# Binding the polar face of a response regulator receiver

How does a small helical protein grip a surface rich in carboxylates, hydroxyls and exposed backbone? Water already serves these groups well, so a binder must replace the hydrogen bonds it displaces while covering the scattered nonpolar side chains. Our target, a response regulator receiver from Rubinisphaera, poses this problem to a 94-residue minibinder.

Target sequence: MTLTSRHVVVLEDCDEDFATVKEASTQWSQPVRITRFTQLQPALEAIEQESFEPPVLFLLDLSVPGGSGLELLQAIKKHARLRVIPTVILSTTDNPAEIRSCYKAHANAFHMKEMETPRMVNLVSSIFQYWLGRVRLVDPARNLLRG

Starting binder: SRARRADVRRKIDRLMRNRVFAWLERNGEVDPEDDETVIRAQKVLNELHVRVARAVIAEVGDDVDPEDWDDELVRRIVAEEVAAYRAEREAERQ

A model of the two together, with the target as the first chain:
């Protein structure tokens, strides 16, 4: 097993849901550094300015002040360097129009949030185990695959 | 507790999302093949989330923890705020 430092960018405006993501990250066997955005426009500006260290995973809530997480997904997947980074969507419902739009915009996965926090922690932990542990990823900082 | 607050918030968001999308789909305002209609629906949802929270607080007081908000009260307020938003939107089209 190759051990590497992982950077995850999270779009989540709710402190309580973000706490769930943080709890799940502590259950992951390697250090996870999280950059959080709580609003759409600062996240869009950060994509354009490339003002954060490129992550190995984007985790996006569709509900975000100032817009829609779908807009951020679109911006990520149109970006020449960031589009190769797995982008996973969370929503409280499995609305067909939203699912279709996210996959049209090249989301890598769409998950319906669990209503109870222990199950939500388990869901996010599974997302981390799959995308950070089992999938071979492009190293955005070095443009090299590890492994 | 923070866990229970998160549970309540996710339930409220699910309730609002279901209601908003049902309304907009019935009115032909969401087209799965047109991303702009989905984005607009998500923006309506975000605005209503704020309105619902304010309306609950106005009715029960800002000293009641959201985890203690009554389910039937929240459901009623969601329905009322969606209806009000719809009426405002129709008036603006005039």
């Amino acid at each position: 097993m190759t051990l590497t430092s992982r950077h995850v960018v999270v779009l989540e405006d709710c402190d309580e849901d973000f706490a769930t993501v943080k709890e799940a990250s502590t259950q992951w066997s390697q250090p996870v550094r999280i950059t959080r955005f709580t609003q759409l426009q600062p996240a869009l500006e950060a994509i354009e300015q490339e003002s954060f260290e490129p992550p190995v995973l984007f985790l996006l809530d569709l509900s975000v002040p100032g817009g829609s997480g779908l807009e951020l997904l679109q911006a990520i997947k149109k970006h020449a360097r960031l589009r190769v980074i797995p982008t996973v969507i969370l929503s409280t419902t499995d609305n067909p129009a939203e699912i279709r739009s996210c996959y049209k915009a090249h989301a890598n996965a769409f998950h319906m949030k669990e209503m109870e926090t222990p199950r939500m922690v388990n869901l996010v932990s599974s997302i981390f185990q799959y995308w950070l542990g089992r999938v071979r990823l492009v190293d955005p900082a070095r443009n090299l695959l590890r492994g | 507790s923070r866990a229970r607050r998160a549970d309540v918030r996710r339930k409220i968001d699910r309730l609002m999302r279901n209601r908003v999308f049902a309304w907009l789909e019935r009115n032909g305002e969401v087209d799965p093949e047109d991303d702009e209609t989905v984005i607009r629906a998500q923006k309506v949802l975000n605005e209503l989330h704020v309105r619902v929270a304010r309306a609950v607080i106005a009715e029960v007081g800002d000293d009641v923890d959201p985890e203690d908000w009554d389910d039937e009260l929240v459901r009623r307020i969601v329905a009322e705020e969606v209806a009000a938003y719809r009426a405002e939107r129709e008036a603006e089209r005039q």

All structures and binding effects here are computed rather than measured, and may be mistaken.

The binder's helix 1 runs from target Glu16 and Thr117 past target Thr92. A connecting loop meets target Arg100 and Lys104, and helix 2 lies along target residues 64 to 74. Each round mutates the binder, starting from the running best.

## Charged and polar contacts across the site

Round 1 evaluates p.Arg9His with p.Glu33Ser, and the result is predicted to bind far more loosely than the starting design. Binder Arg9 forms a salt bridge with target Glu16, as does binder Glu33 with target Arg100. The variant cannot be placed reliably on the target. Losing both charge pairs is a plausible cause, though we cannot apportion the cost.

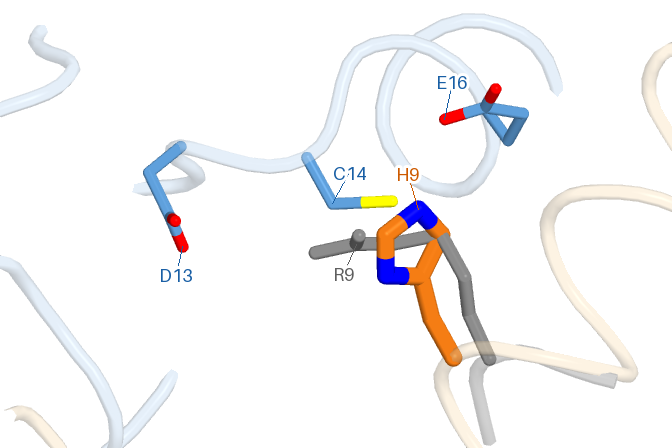
Mutation p.Arg9His near target Asp13, Cys14 and Glu16, with the old side chain gray, the new one orange and target residues blue. Each close-up shows one of several predicted models, with close polar atoms joined by dashes; the description keeps to bonds found in a majority of the models.

With p.Phe21Gln and p.Asp35Tyr in round 2, predicted affinity falls sharply. Binder Phe21 rests against target Asn95 and Glu98, while binder Asp35 hydrogen-bonds to target Gln74 and Ser101 and pairs with Lys104. No dependable complex emerges. Lost ring packing, added bulk at position 35, or both could be responsible.

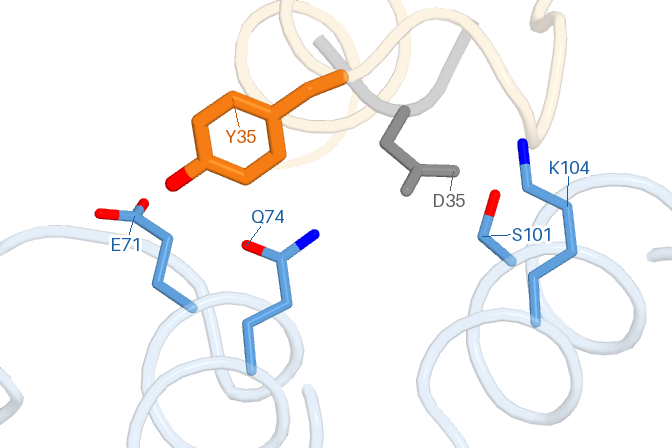
Mutation p.Asp35Tyr near target Gln74, Ser101 and Lys104.

With p.Lys43Gln and p.Asn46Thr in round 3, the modelled association seems to deteriorate greatly, leaving the binding geometry uncertain. Glutamine lacks the charge that pairs binder Lys43 with target Glu71. Threonine may also be too short to reach the backbone of target Val64 and Gly67, where binder Asn46 makes hydrogen bonds.

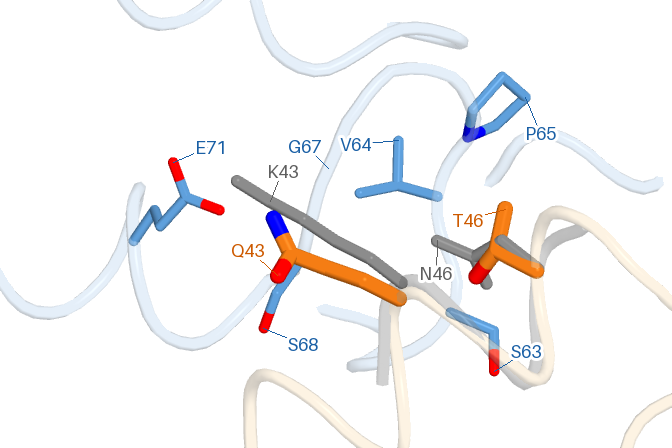
Mutations p.Lys43Gln and p.Asn46Thr near target Val64, Gly67 and Glu71.

In round 4, p.Asp7Glu with p.Phe21Thr is a large step backward in predicted binding. Binder Asp7 hydrogen-bonds to both the side chain and backbone of target Thr117. Glutamate keeps the charge, but its extra methylene may spoil that fit, and threonine removes the ring at position 21. Without a trustworthy structure, both explanations remain conjecture.

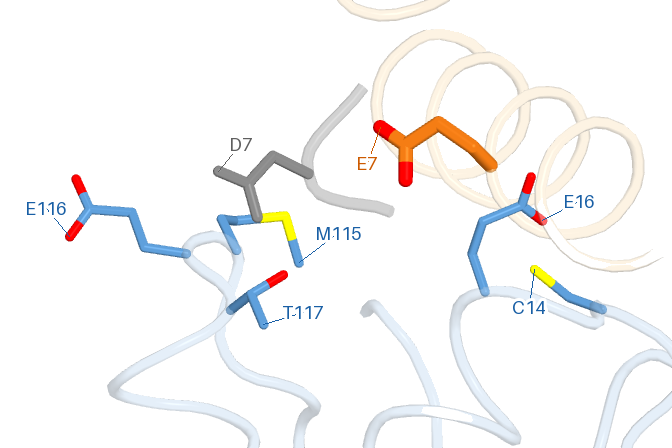
Mutation p.Asp7Glu near target Glu116 and Thr117.

## Helix 2 and the connecting loop

Round 5 evaluates p.Leu45Asn, and the result is predicted to bind far more tightly than the running best. Neither residue touches the target steadily. Elsewhere, binder Arg17 and Asn18 gain packing against target Thr92 and Thr93, respectively, while Arg17 loses its salt bridge to target Glu98. The helices may settle differently, but the contacts do not explain so large a gain. This variant becomes the running best.

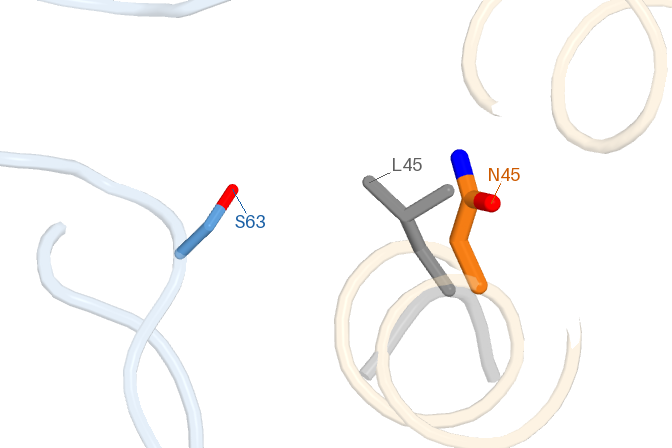
Mutation p.Leu45Asn, shown with target Ser63.

With p.Glu25Trp and p.Pro32Gln in round 6, computed affinity falls. Tryptophan lies against target Ala97, which glutamate only grazes. Glutamine contacts target Ala97 and Arg100, but the hydrogen bond from binder Pro32's backbone to Arg100 disappears. Proline's rigidity may position the loop in a way that extra contact cannot replace. Neither mutation is kept.

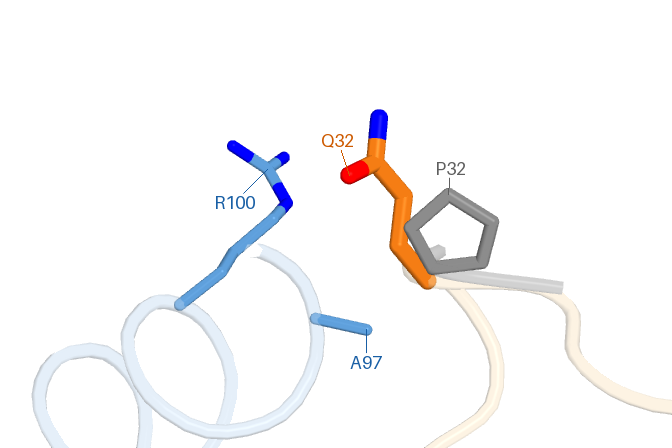
Mutation p.Pro32Gln beside target Ala97 and Arg100.

With p.Asp35Pro and p.Gln42Phe in round 7, the modelled association seems to improve. Binder Phe42 gives up glutamine's hydrogen bonds to target Ser68 and Glu98, but still touches both and also reaches Leu62 and Ser63. Binder Pro35 abandons aspartate's links to target Ser101 and Lys104, merely brushing Leu70 and Gln74. Farther away, binder Arg2 and Ala3 gain contacts with target Ala19 and Thr117, while binder Lys43 loses its salt bridge.

The ring may bury more nonpolar surface, and proline may suit the start of helix 2, but neither effect is isolated. Both mutations carry forward.

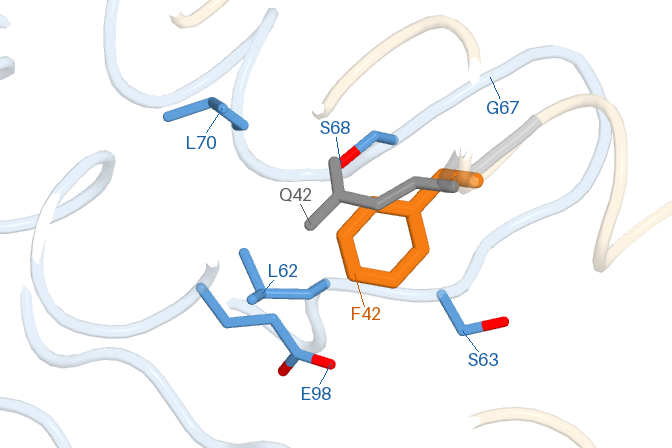
Mutation p.Gln42Phe among target Leu62, Ser63, Ser68 and Glu98.

## Along helix 1

In round 8, p.Asp7His is a major setback for predicted binding. Aspartate's contacts with target Glu116 and Thr117 vanish, and histidine hydrogen-bonds to target Glu16 instead. Binder Ala3 also lets go of target Thr117. A short carboxylate accepts hydrogen bonds well from a neighboring hydroxyl and backbone amide, which probably anchors this end of the helix.

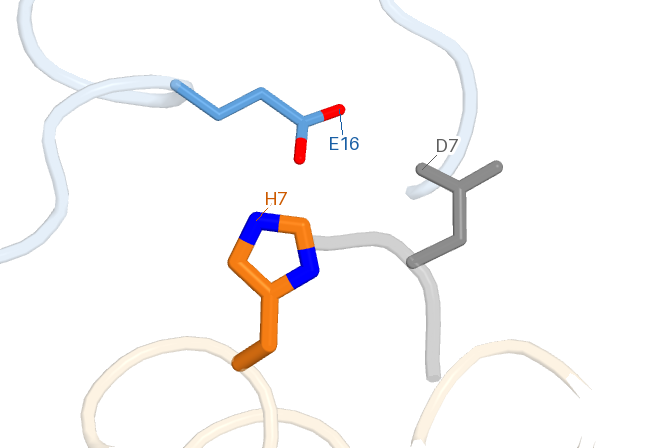
Mutation p.Asp7His beside target Glu16.

Round 9 tests p.Leu15Tyr with p.Ala55Arg, and the result is expected to bind much more loosely than the running best. Neither original residue contacts the target steadily; tyrosine only skims target Met115, and arginine finds no lasting partner. Binder Arg10 loses contact with target Lys113, and binder Arg14 its hydrogen bond to target Thr92. The larger side chains may disturb the binder's own packing.

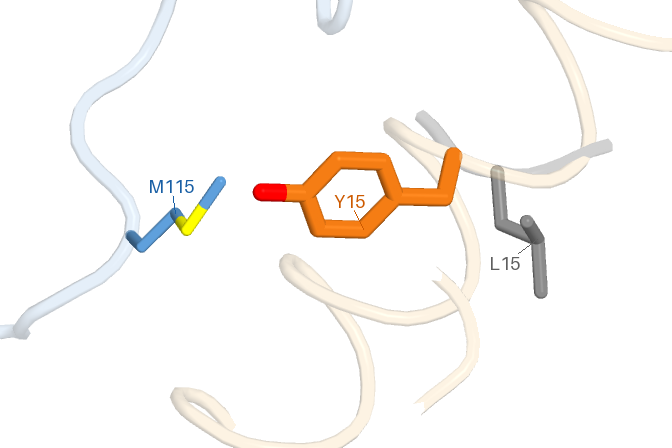
Mutation p.Leu15Tyr near target Met115.

With p.Ile12Val in round 10, predicted affinity stays about where it is. Neither side chain engages the target steadily, and the slightly smaller residue appears tolerable, although binder Arg9 loses contact with target Cys14. The running best keeps isoleucine.

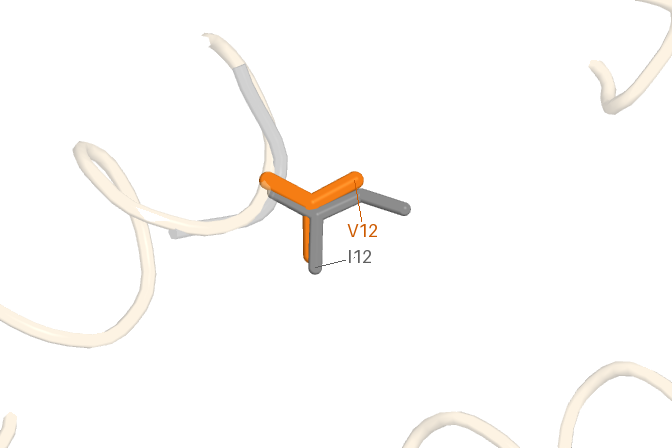
Mutation p.Ile12Val, with no target residue close enough to draw.

With p.Asp7Leu and p.Phe21Tyr in round 11, the computed association seems to deteriorate severely, and no convincing arrangement of the two proteins emerges. Leucine's side chain cannot hydrogen-bond to target Thr117, which fits the proposed anchoring role of binder Asp7. The hydroxyl added at position 21 may contribute too.

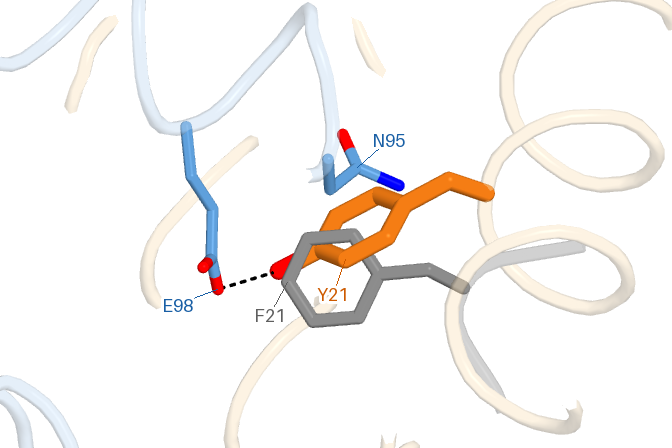
Mutation p.Phe21Tyr near target Asn95 and Glu98.

In round 12, p.Phe21Tyr with p.Ala55Arg is a long step backward in predicted binding. The ring keeps target Asn95 but exchanges Glu98 for Ala97, while position 55 stays out of steady contact. Binder Arg17 loses a hydrogen bond to target Ser91, although binder Lys43 regains its salt bridge. Both mutations appear in earlier unfavorable pairs, but never alone, so either could be responsible.

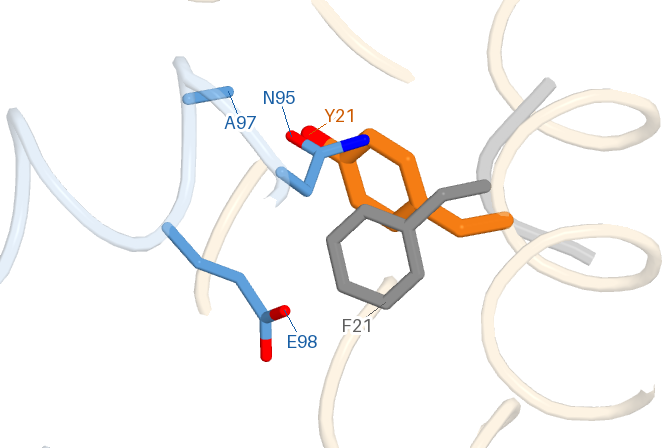
Mutation p.Phe21Tyr near target Asn95, Ala97 and Glu98.

Round 13 evaluates p.Arg14Ile, and the result is a far looser predicted binder, with no well-defined placement. Binder Arg14 hydrogen-bonds to the backbone of target Thr92 and Lys113 and lies against Thr93, Met112 and Met115. Isoleucine offers hydrocarbon but neither the reach nor the donors, so it probably cannot bridge these two target loops.

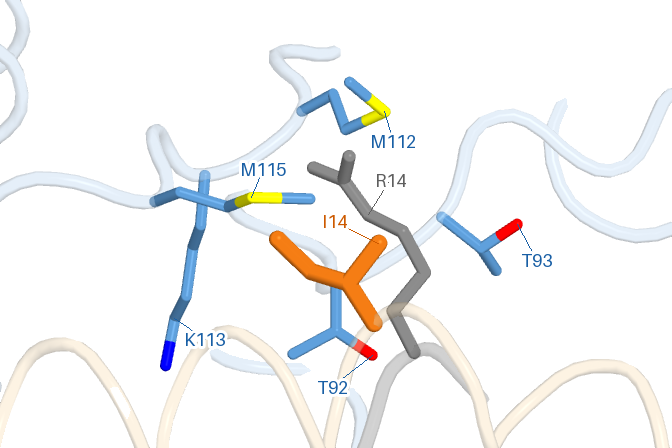
Mutation p.Arg14Ile among target Thr92, Met112, Lys113 and Met115.

With p.Ala6Tyr in round 14, predicted affinity drops steeply. Binder Ala6 sits against target Glu16, where a phenol ring may be hard to accommodate. The variant's position on the target is too uncertain to confirm this.

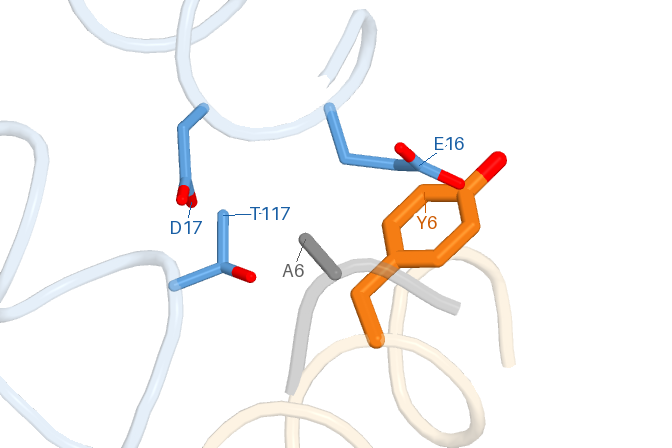
Mutation p.Ala6Tyr near target Glu16, Asp17 and Thr117.

## Behind the interface and at its edges

With p.Leu48Ile and p.Glu67Ala in round 15, the modelled association seems to improve. Neither position has a steady target partner before or after, and binder Phe42 even loses contact with target Ser63. The contacts do not explain the gain, which might arise within the binder's fold. Both mutations join the running best.

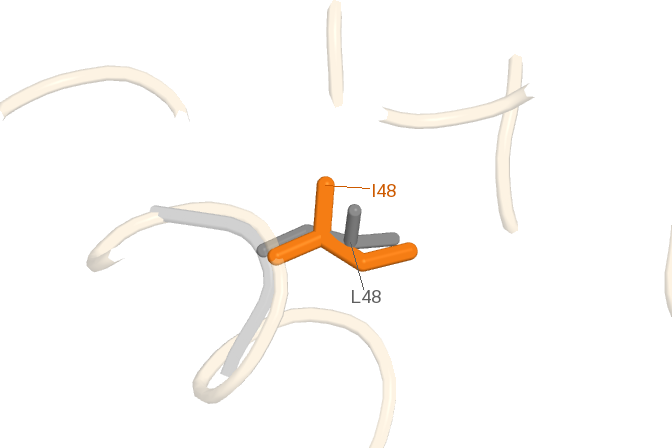
Mutation p.Leu48Ile, with no target residue near enough to show.

In round 16, p.Lys11Glu with p.Glu33Trp is a substantial loss in predicted binding. Binder Glu33 forms salt bridges with target Arg100 and Lys104, whereas tryptophan only leans on Arg100. As in round 1, removing this acid is a likely cost. Position 11 grazes target Met115 either way, but its charge reversal could also matter.

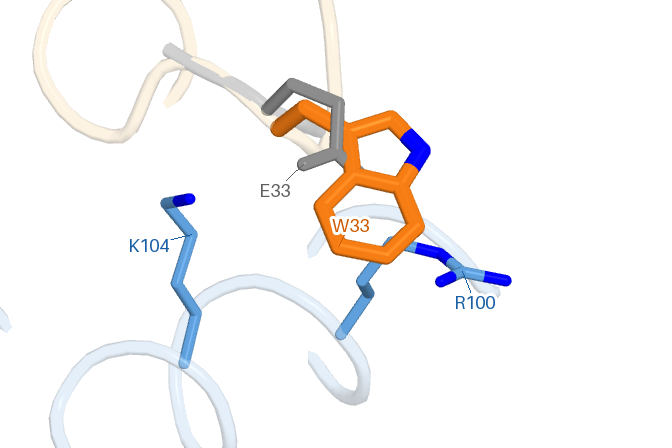
Mutation p.Glu33Trp beside target Arg100 and Lys104.

Round 17 evaluates p.Ala6Tyr on the updated running best, and the result is predicted to bind far more loosely. Tyrosine keeps alanine's contact with target Glu16 and reaches Thr117, while binder Ala3 loses its packing and backbone hydrogen bond there. The ring appears to crowd out a useful neighbor, consistent with round 14.

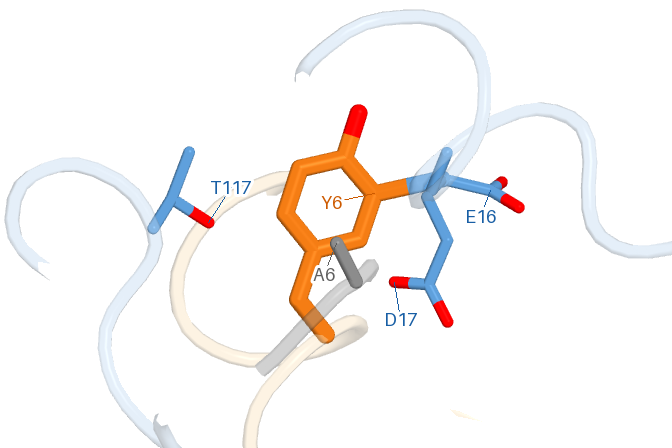
Mutation p.Ala6Tyr among target Glu16, Asp17 and Thr117.

## The whole interface

The overall best comes from round 15 and is predicted to bind far better than the start, with a confidently modelled interface. It carries p.Asp35Pro, p.Gln42Phe, p.Leu45Asn, p.Leu48Ile and p.Glu67Ala.

Final binder: SRARRADVRRKIDRLMRNRVFAWLERNGEVDPEDPETVIRAFKVNNEIHVRVARAVIAEVGDDVDPADWDDELVRRIVAEEVAAYRAEREAERQ

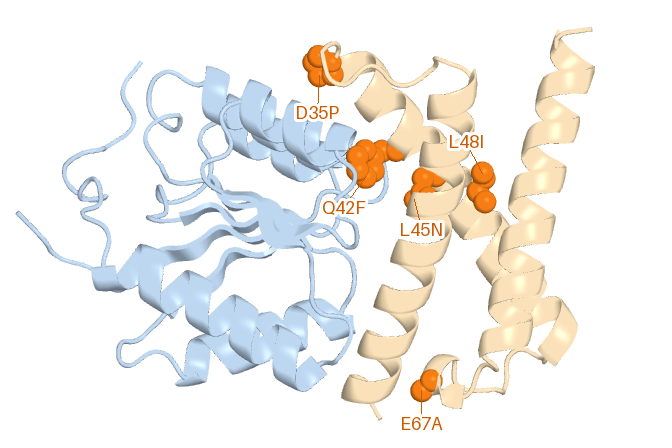
The final complex, with the target pale blue, the binder pale orange and side chains that differ from the start as orange spheres.

On helix 1, the predictions favor a small residue at position 6, aspartate at 7 for target Thr117, and arginine at 14 for the target's loop backbone. Single mutations support each choice. Binder Arg10 and Arg17 pair with target Asp17 and Glu98, though neither is tested.

Paired mutations give weaker support to phenylalanine at 21, proline at 32, an acid at 33 facing target Arg100 and Lys104, and asparagine at 46 for the target backbone. They also favor phenylalanine at 42, against target Leu62, together with proline at 35. Positions without steady target contact deserve attention too, especially asparagine at 45.

The predictions argue against bulk at position 6, and against trading well-placed hydrogen bonds at 7 and 14, or the salt bridges at 33, for nonpolar surface.